# Fitting a minibinder to alpha-ribazole phosphatase

A surface that mixes aromatic rings, charged side chains and exposed backbone poses a chemical problem: a binder must cover the nonpolar groups while compensating the polar ones for the water they lose. The site considered here, on bacterial alpha-ribazole phosphatase, is such a surface.

Target sequence: MQLYLIRHPTPQVAMGICYGRTDLALAGDVAAAAARIAPQLPTQAPLFTSPLQRCRQLADALHPAPRSDPRLREMNFGAWEMRPWNQIQREALDGWAADPLGYAPPGGESVAQLQARVQDFVMELRREGLEHAALVTHAGVLKVIVGHSRQLPAREWMALKFEYESVICVSIQ

Starting minibinder, 72 residues: MSLKERVIRIYSLLLRVLLKRFGVDVDEIEILSARAVPSRRNPGEQDVIVTYRLPDGTIEEERFSRADADGF

Computed backbone of the complex, before any changes:
């Protein structure tokens, strides 16, 4: 199965703010973003989306009937949400770096929890027998899917970089 | 605090998280500078290049987009 992975457009938020599950609006013109993305997608592919509005609004502009799935939401950063990264205590960030799979921000989720729900979604999607699918989702979800598809160690997934509105095709066996 | 100092602080935190995953002792790295450069992909936007020194004295660079800073 070929997955077309799409990162949502720029959200309406100041640069350098930590966010994940917070339901941010889009900053720009979603129709213009969809016009740039649509030519990169296969014709007639089923489209799946995070229920968060920055993904859902793009999905609605790309497809007449997007399938929303909560397993496609961004990592929940808990108490770090909506704080500047430079205001999060260094010891907390170092704790996360020291245990990249198991550390969870207070009231948030770990990378291992994100991985589990994303892999569960991908395994379920594979059972549908689809030749192609498109996913409108977030950076953390892209890191898990692309990192796994490239057989990277989990510690290297957070080093992966994706631009807003990027489209990446991966093969899922 | 100058704009340059704020940019260095934000991206040095992200860089430390990145480097610790490869077994680098993040307490021994020195952030030397950060500079804004034109984005390779998005006209009118800027990327940030962070220059740093590893514990062995090697000087390296890492490039961050706004998307890297916002979605980390």
């Amino acid at each position: 199965m070929q997955l077309y992975l799409i990162r949502h457009p720029t959200p309406q938020v100041a640069m350098g703010i930590c966010y994940g599950r917070t339901d941010l609006a889009l900053a720009g013109d979603v129709a213009a973003a969809a016009a740039r993305i649509a030519p990169q997608l296969p014709t007639q592919a089923p489209l799946f989306t995070s229920p968060l509005q920055r993904c859902r609004q793009l999905a609605d502009a790309l497809h007449p009937a997007p399938r929303s799935d909560p397993r496609l939401r961004e990592m929940n950063f808990g108490a770090w949400e909506m704080r500047p990264w430079n205001q999060i205590q260094r010891e907390a960030l170092d704790g996360w770096a020291a245990d990249p799979l198991g550390y969870a921000p207070p009231g948030g989720e770990s990378v291992a929890q994100l991985q589990a729900r994303v892999q569960d979604f991908v395994m379920e999607l594979r059972r549908e027998g689809l030749e192609h699918a498109a996913l409108v989702t977030h950076a953390g979800v892209l890191k898990v899917i692309v990192g796994h598809s490239r057989q990277l160690p989990a510690r290297e997934w957070m080093a992966l970089k994706f631009e807003y509105e990027s489209v990446i095709c991966v093969s899922i066996q | 605090m100058s704009l340059k100092e704020r940019v260095i602080r934000i991206y040095s935190l992200l860089l430390r998280v990145l480097l610790k995953r490869f077994g680098v002792d993040v307490d021994e790295i020195e952030i030397l500078s950060a500079r804004a450069v034109p984005s390779r992909r998005n006209p009118g936007e800027q990327d940030v290049i962070v220059t740093y020194r590893l514990p062995d004295g090697t000087i390296e660079e890492e490039r961050f987009s706004r998307a890297d800073a916002d979605g980390f």

All structures and changes in binding described here are computed, not measured. Each step mutates the template, meaning the best design so far. Target residues are labelled as such, and all others belong to the binder.

## The C-terminal segment, strand 3 and the loops

Step 1 combines Ala67Leu with Phe72Trp, and for binding to the target the pair is predicted to be detrimental. In the template, Ala67 of helix 2 lies against target Glu163 and Tyr164, with a backbone hydrogen bond to target Arg7, while the terminal Phe72 rests on target Trp96. The variant cannot be placed reliably. Both side chains grow, so crowding is plausible, but neither mutation can be singled out.

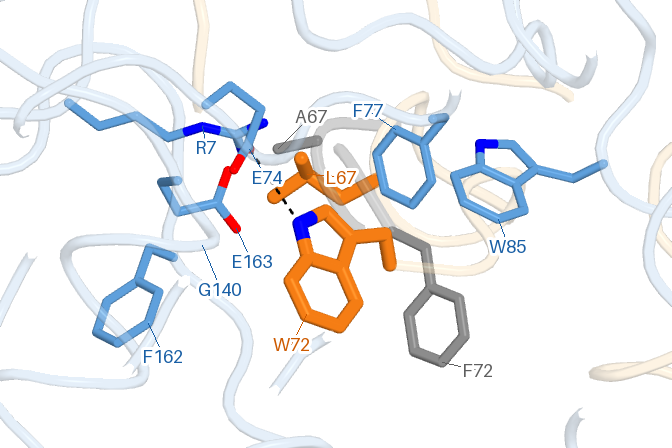
Ala67Leu and Phe72Trp, with old side chains in gray, new ones in orange, and target residues including Arg7, Trp85 and Glu163 in blue. Throughout, dashed lines are the polar contacts of just the one model drawn; the text counts only contacts that most of the models share.

Step 2 makes Arg63Ala and Phe64Leu in strand 3, and the binder's modelled hold on the target is essentially unchanged. Position 63 hydrogen-bonds to target Lys161 through its backbone, which alanine preserves. Leu64 only grazes the lysine that Phe64 lay against. Small gains and a loss elsewhere accompany the change, and the template stays.

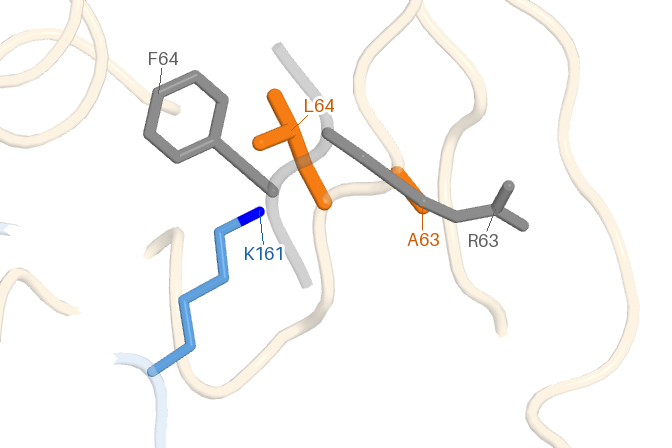
Arg63Ala and Phe64Leu beside target Lys161.

Step 3 tries Arg63Tyr, whose predicted affinity comes out about even with the template's. The backbone bond to target Lys161 again survives. Its persistence with arginine, alanine and tyrosine suggests that the placement of the strand matters more here than the side chain. Arg63 is retained.

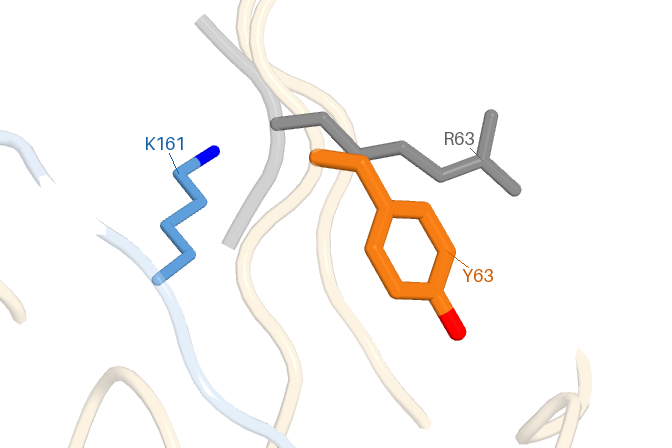
Arg63Tyr beside target Lys161.

Step 4 pairs Val26Phe with Asn42Leu, which in the calculation appears to be neutral. Both sit in loops. Position 26 has no lasting contact in either form, and position 42 merely trades a glancing touch on target Glu163 for one on target Tyr164. Hydrophobic groups generally offer little unless they become buried, and neither is kept.

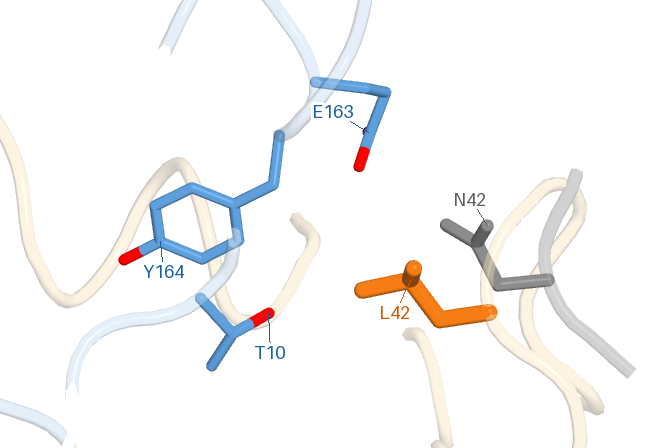
Asn42Leu near target Thr10, Glu163 and Tyr164.

## Along helix 1

Step 5 introduces Ile10Tyr, which is predicted to be beneficial for binding. Isoleucine makes no steady contact, whereas tyrosine lies against target Met15. The longer side chain probably bridges a gap, and an aromatic ring is a good partner for the polarizable sulfur of methionine. Tyr10 enters the template.

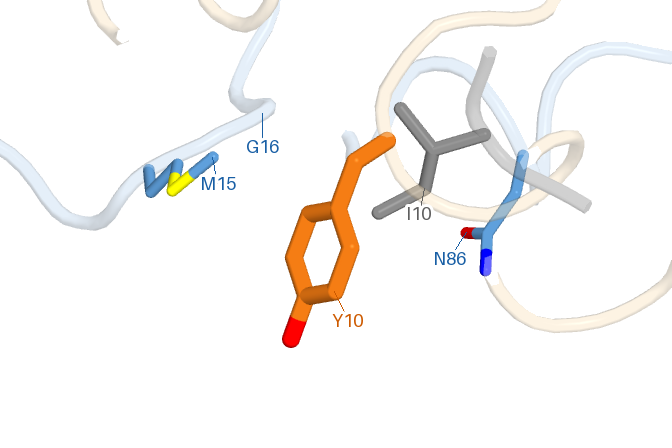
Ile10Tyr with target Met15, Gly16 and Asn86.

In step 6, the Leu18Ile variant, the computed hold on the target is about the same. Leucine rests on target Ala159, while its isomer, branched closer to the backbone, only brushes target Ala159 and Lys161. Loosening this contact seems to cost little, but with no gain Leu18 remains.

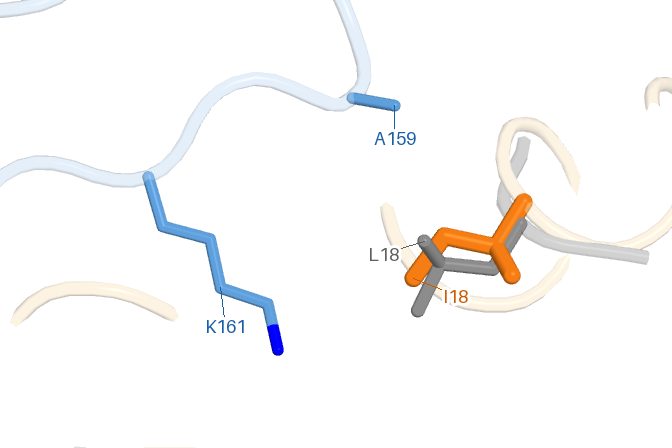
Leu18Ile with target Ala159 and Lys161.

Step 7 makes Leu14Arg, and its predicted affinity comes out ahead of the template's. Leucine lies against target Lys161. Arginine preserves that packing and adds a hydrogen bond to the backbone of target Ala159. It probably suits the position because it combines a nonpolar stem with a tip that donates hydrogen bonds to carbonyl oxygens. Elsewhere Glu45 and Arg66 reach target Thr10, although Glu62 loses its salt bridge to target Lys161. Arg14 is carried forward.

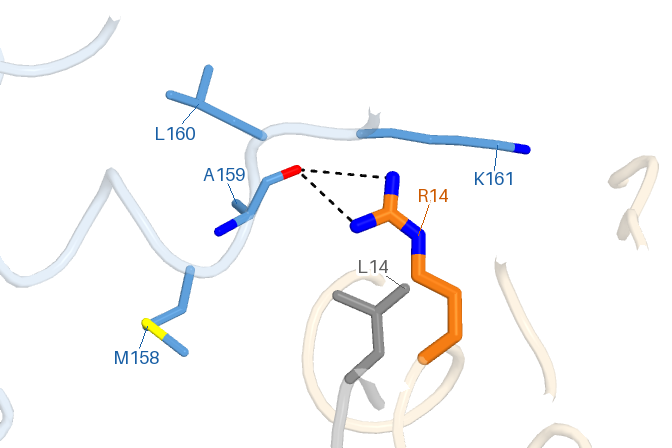
Leu14Arg beside the target segment from Met158 to Lys161.

Step 8 combines Arg21Met and Phe22Leu, which in the model appear to compromise binding severely. Neither original residue has a steady target contact, nor does Leu22, while Met21 settles on target Glu156 and Ala159. However, Arg16 loses a salt bridge to target Asp94, and like charges approach each other: Arg14 nears target Lys143, and Asp25 nears target Asp94. These wider changes may outweigh the new packing, and the pair is dropped.

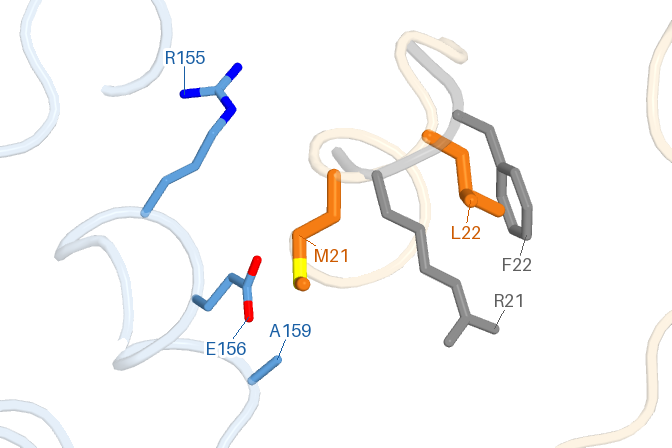
Arg21Met and Phe22Leu near target Arg155, Glu156 and Ala159, with the old binder laid onto the new pose.

Step 9 isolates Arg21Met, which is predicted to be strongly detrimental. Methionine now meets target Pro100, Arg155 and Met158, and the binder shifts, separating Tyr10 from target Met15 and Val17 from target Ala159. This mutation alone therefore suffices for a large loss. One reading is that a new hydrophobic contact can favor a placement that serves the rest of the interface poorly.

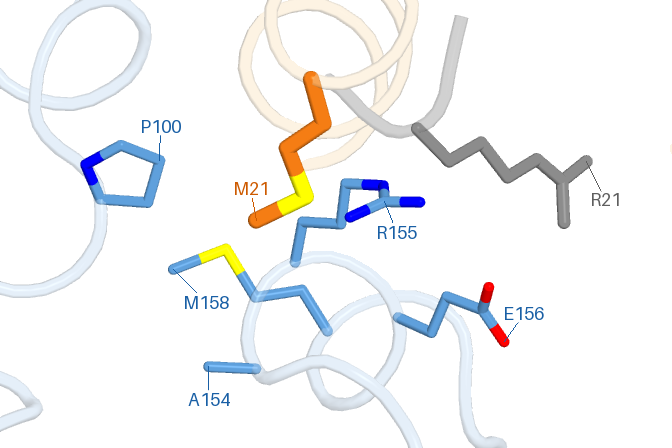
Arg21Met near target Pro100, Arg155 and Met158, with the old binder laid onto the new pose.

## Helix 2 and its surroundings

Step 10 joins Leu13Met in helix 1 to Arg66Val in helix 2, and the modelled hold is weaker. Met13 keeps leucine's contact with target Trp85 and extends to target Gln89 and Trp96. Val66, however, gives up arginine's hydrogen bond to the backbone of target Val13 and its packing against target Thr10 and Met15, and scarcely reaches target Tyr164. Shortening residue 66 is the likelier cause, though it is not tested separately. Neither mutation is kept.

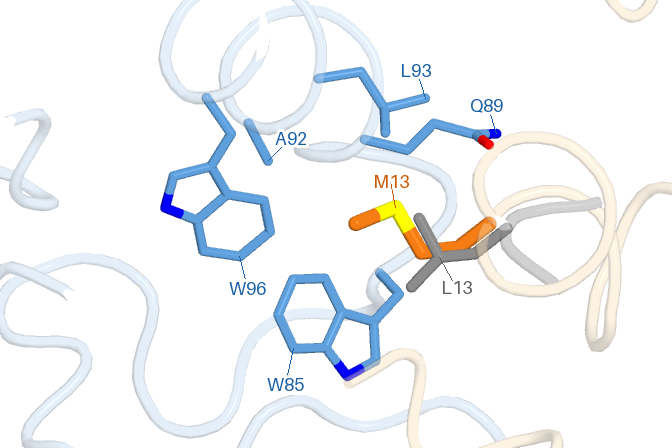
Leu13Met among target Trp85, Gln89, Leu93 and Trp96.

Step 11 makes Asp70Glu, whose predicted affinity comes out far behind the template's. Aspartate hydrogen-bonds to target Tyr164 and to the backbone of target Gly16. Glutamate keeps the first bond but exchanges the second for one to target Tyr19, and distant salt bridges to target Arg90 and Asp94 disappear. Since the charge is the same, the extra methylene probably misplaces the carboxylate. Even a conservative mutation can upset hydrogen bonds, which depend closely on distance and angle.

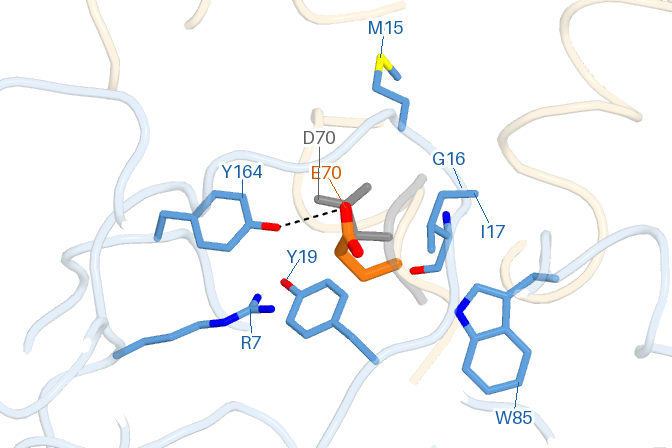
Asp70Glu with target Gly16, Tyr19, Trp85 and Tyr164.

Step 12 combines Asp70Ile with Phe72Asn, which appears to compromise computed binding greatly. No dependable bound structure emerges. Isoleucine cannot make the side-chain hydrogen bonds of Asp70, and asparagine is a small, polar substitute for a ring that the template nests among target Phe77, Trp85, Trp96 and Met158. Either mismatch could account for the result.

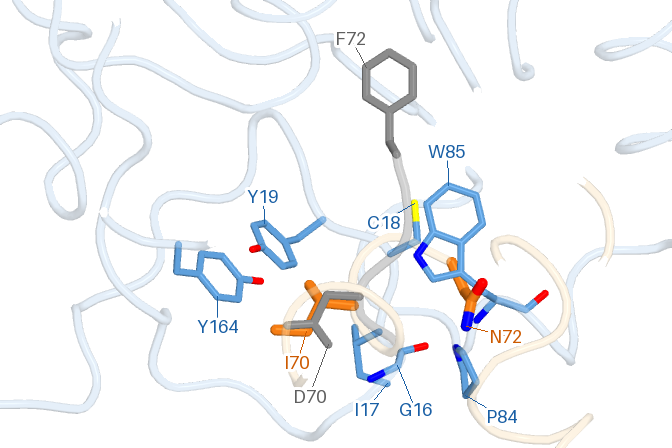
Asp70Ile and Phe72Asn near target Gly16, Tyr19, Trp85 and Tyr164, with the variant laid onto the template's pose.

Step 13 tests Ala67Gln, and for binding it is predicted to be highly detrimental. Alanine fits against target Glu163 and Tyr164, whereas the glutamine variant has no well-defined placement. Together with the leucine of step 1, this single mutation suggests that space is too limited for a much larger side chain, polar or not.

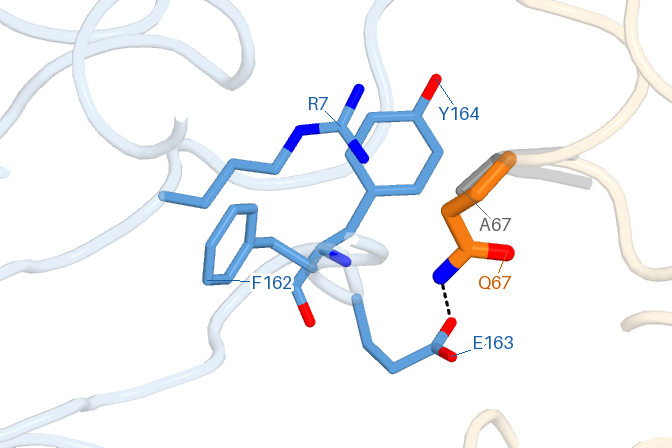
Ala67Gln with target Arg7, Phe162, Glu163 and Tyr164.

In step 14, the variant with Ala67Gly and Phe72Arg, the predicted hold is far weaker. Its bound position is too uncertain for contacts to be assigned. Glycine removes the methyl group at position 67 and tends to destabilize helices, while arginine brings a charge to the largely nonpolar surroundings of Phe72. Their effects cannot be separated, and the template remains that of step 7.

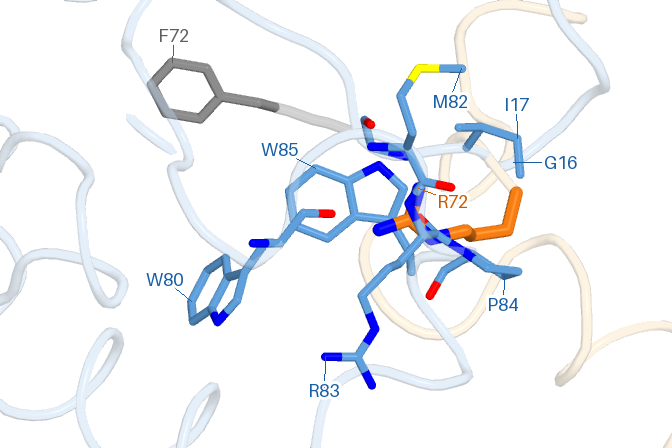
Phe72Arg near target Trp80, Met82 and Trp85, with the variant laid onto the template's pose.

Step 15 pairs Val7Leu with Gly71Asp, and the computed affinity comes out ahead. Position 7, in helix 1, has no steady contact before or after. In the loop following helix 2, Gly71 only skims target Trp85, whereas Asp71 forms a salt bridge with target Arg7. Tyr10 also reaches target Gly16, and Arg14 bonds to the backbone of target Met158. The new charge pair is the most direct explanation, although an indirect contribution from Leu7 cannot be excluded. Both mutations join the template.

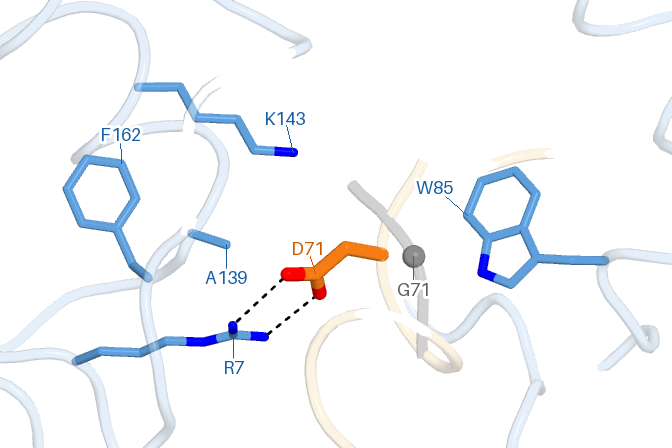
Gly71Asp with target Arg7, Trp85 and Lys143.

## Helix 1 and the surface around target Ala159

Step 16 applies Arg21Met and Phe22Leu to this new template, where they appear to compromise predicted binding. Arg21 now rests on target Ala159. In the variant, Met21 lies on target Trp96 and Ala97 instead, and Leu22 meets target Glu156 and Ala159. Meanwhile Tyr10 leaves target Met15 and Gly16, and Leu13 leaves target Trp85. Packing at one end of the helix seems to come at the expense of packing farther back, and the pair is discarded.

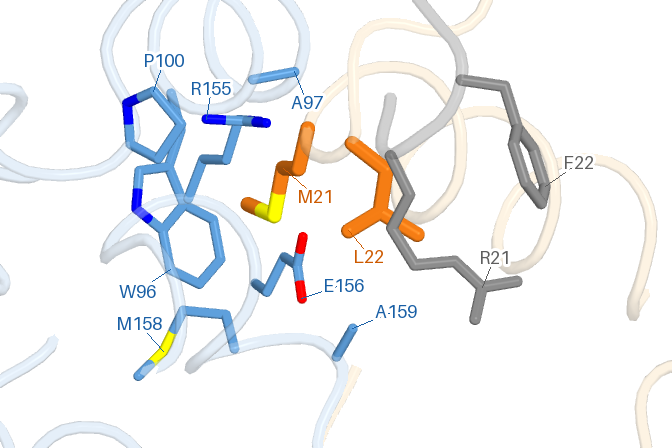
Arg21Met and Phe22Leu near target Trp96, Ala97, Glu156 and Ala159, with the old binder laid onto the new pose.

Step 17 makes Arg21Met alone, which is computed to be strongly detrimental. Residue 21 moves from target Ala159 to target Pro100 and Met158. Arg14 loses its bond to the backbone of target Met158, and Leu18 parts from target Lys161. These modest changes do not fully explain so large an effect, but every variant containing Met21 fares worse than its template.

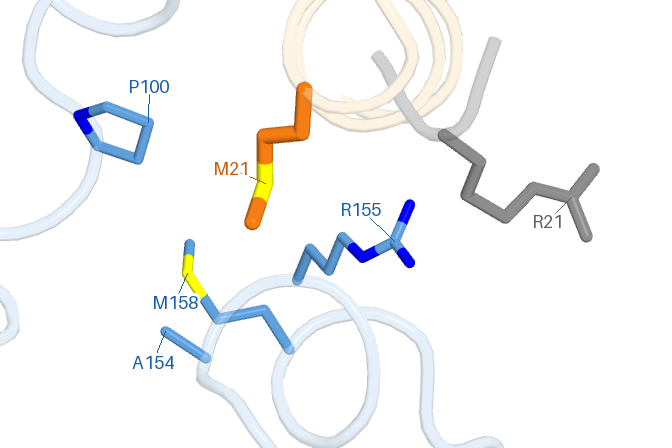
Arg21Met with target Pro100, Ala154, Arg155 and Met158, with the old binder laid onto the new pose.

Step 18 makes the reversion Arg14Leu, and the modelled hold is much weaker. Arginine hydrogen-bonds to the backbone of target Met158, Ala159 and Leu160, whereas leucine keeps no steady contact. Tyr10, Leu18 and Arg21 also lose packing. The backbone bonds thus seem to help seat the helix, outweighing any repulsion between Arg14 and nearby target Lys143. Arg14 stays.

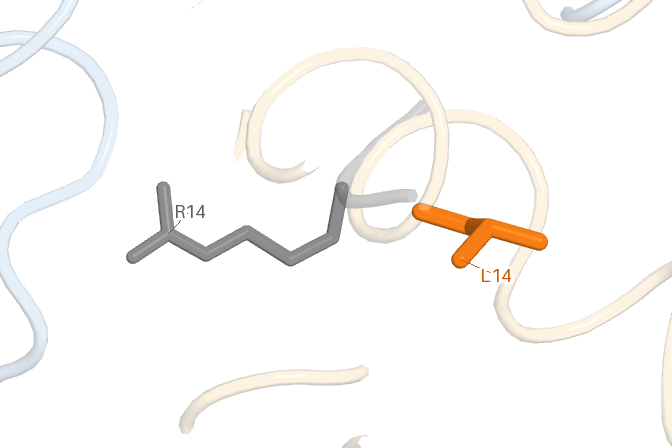
Arg14Leu, with the old binder laid onto the new pose.

## The interface as a whole

The best design is the template from step 15. It carries Val7Leu, Ile10Tyr, Leu14Arg and Gly71Asp, has a confidently modelled interface, and is predicted to bind far better than the starting design.

Final sequence: MSLKERLIRYYSLRLRVLLKRFGVDVDEIEILSARAVPSRRNPGEQDVIVTYRLPDGTIEEERFSRADADDF

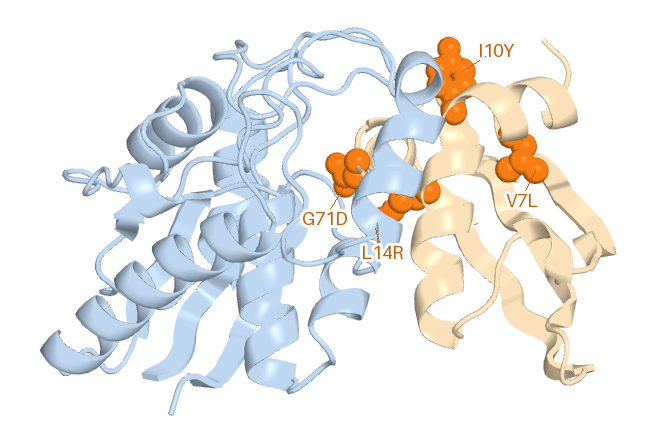
The final complex, with the target in pale blue, the binder in pale orange and the side chains that differ from the start as orange spheres.

The predictions favor a binder that engages this target through two main regions. On helix 1, they favor an aromatic residue at position 10 against target Met15, and arginine at position 14 to bond with the target backbone from Met158 to Leu160. Nonpolar Leu13 and Val17 cover target Trp85 and Trp96, and position 21 does better with arginine than with methionine.

At the C-terminal end, they favor a small alanine at 67 and the short carboxylate of aspartate at 70. Paired mutations, which are less conclusive, also support arginine at 66, aspartate at 71 opposite target Arg7, and phenylalanine at 72 among the target's tryptophans. Strand 3 contributes a backbone bond to target Lys161 and tolerates varied side chains at 63.

The predictions disfavor enlarging residue 67, lengthening residue 70 and, more tentatively, shortening residue 66 or making residue 72 polar. They also weigh against adding hydrophobic contacts at the end of helix 1 when established contacts elsewhere are lost in exchange.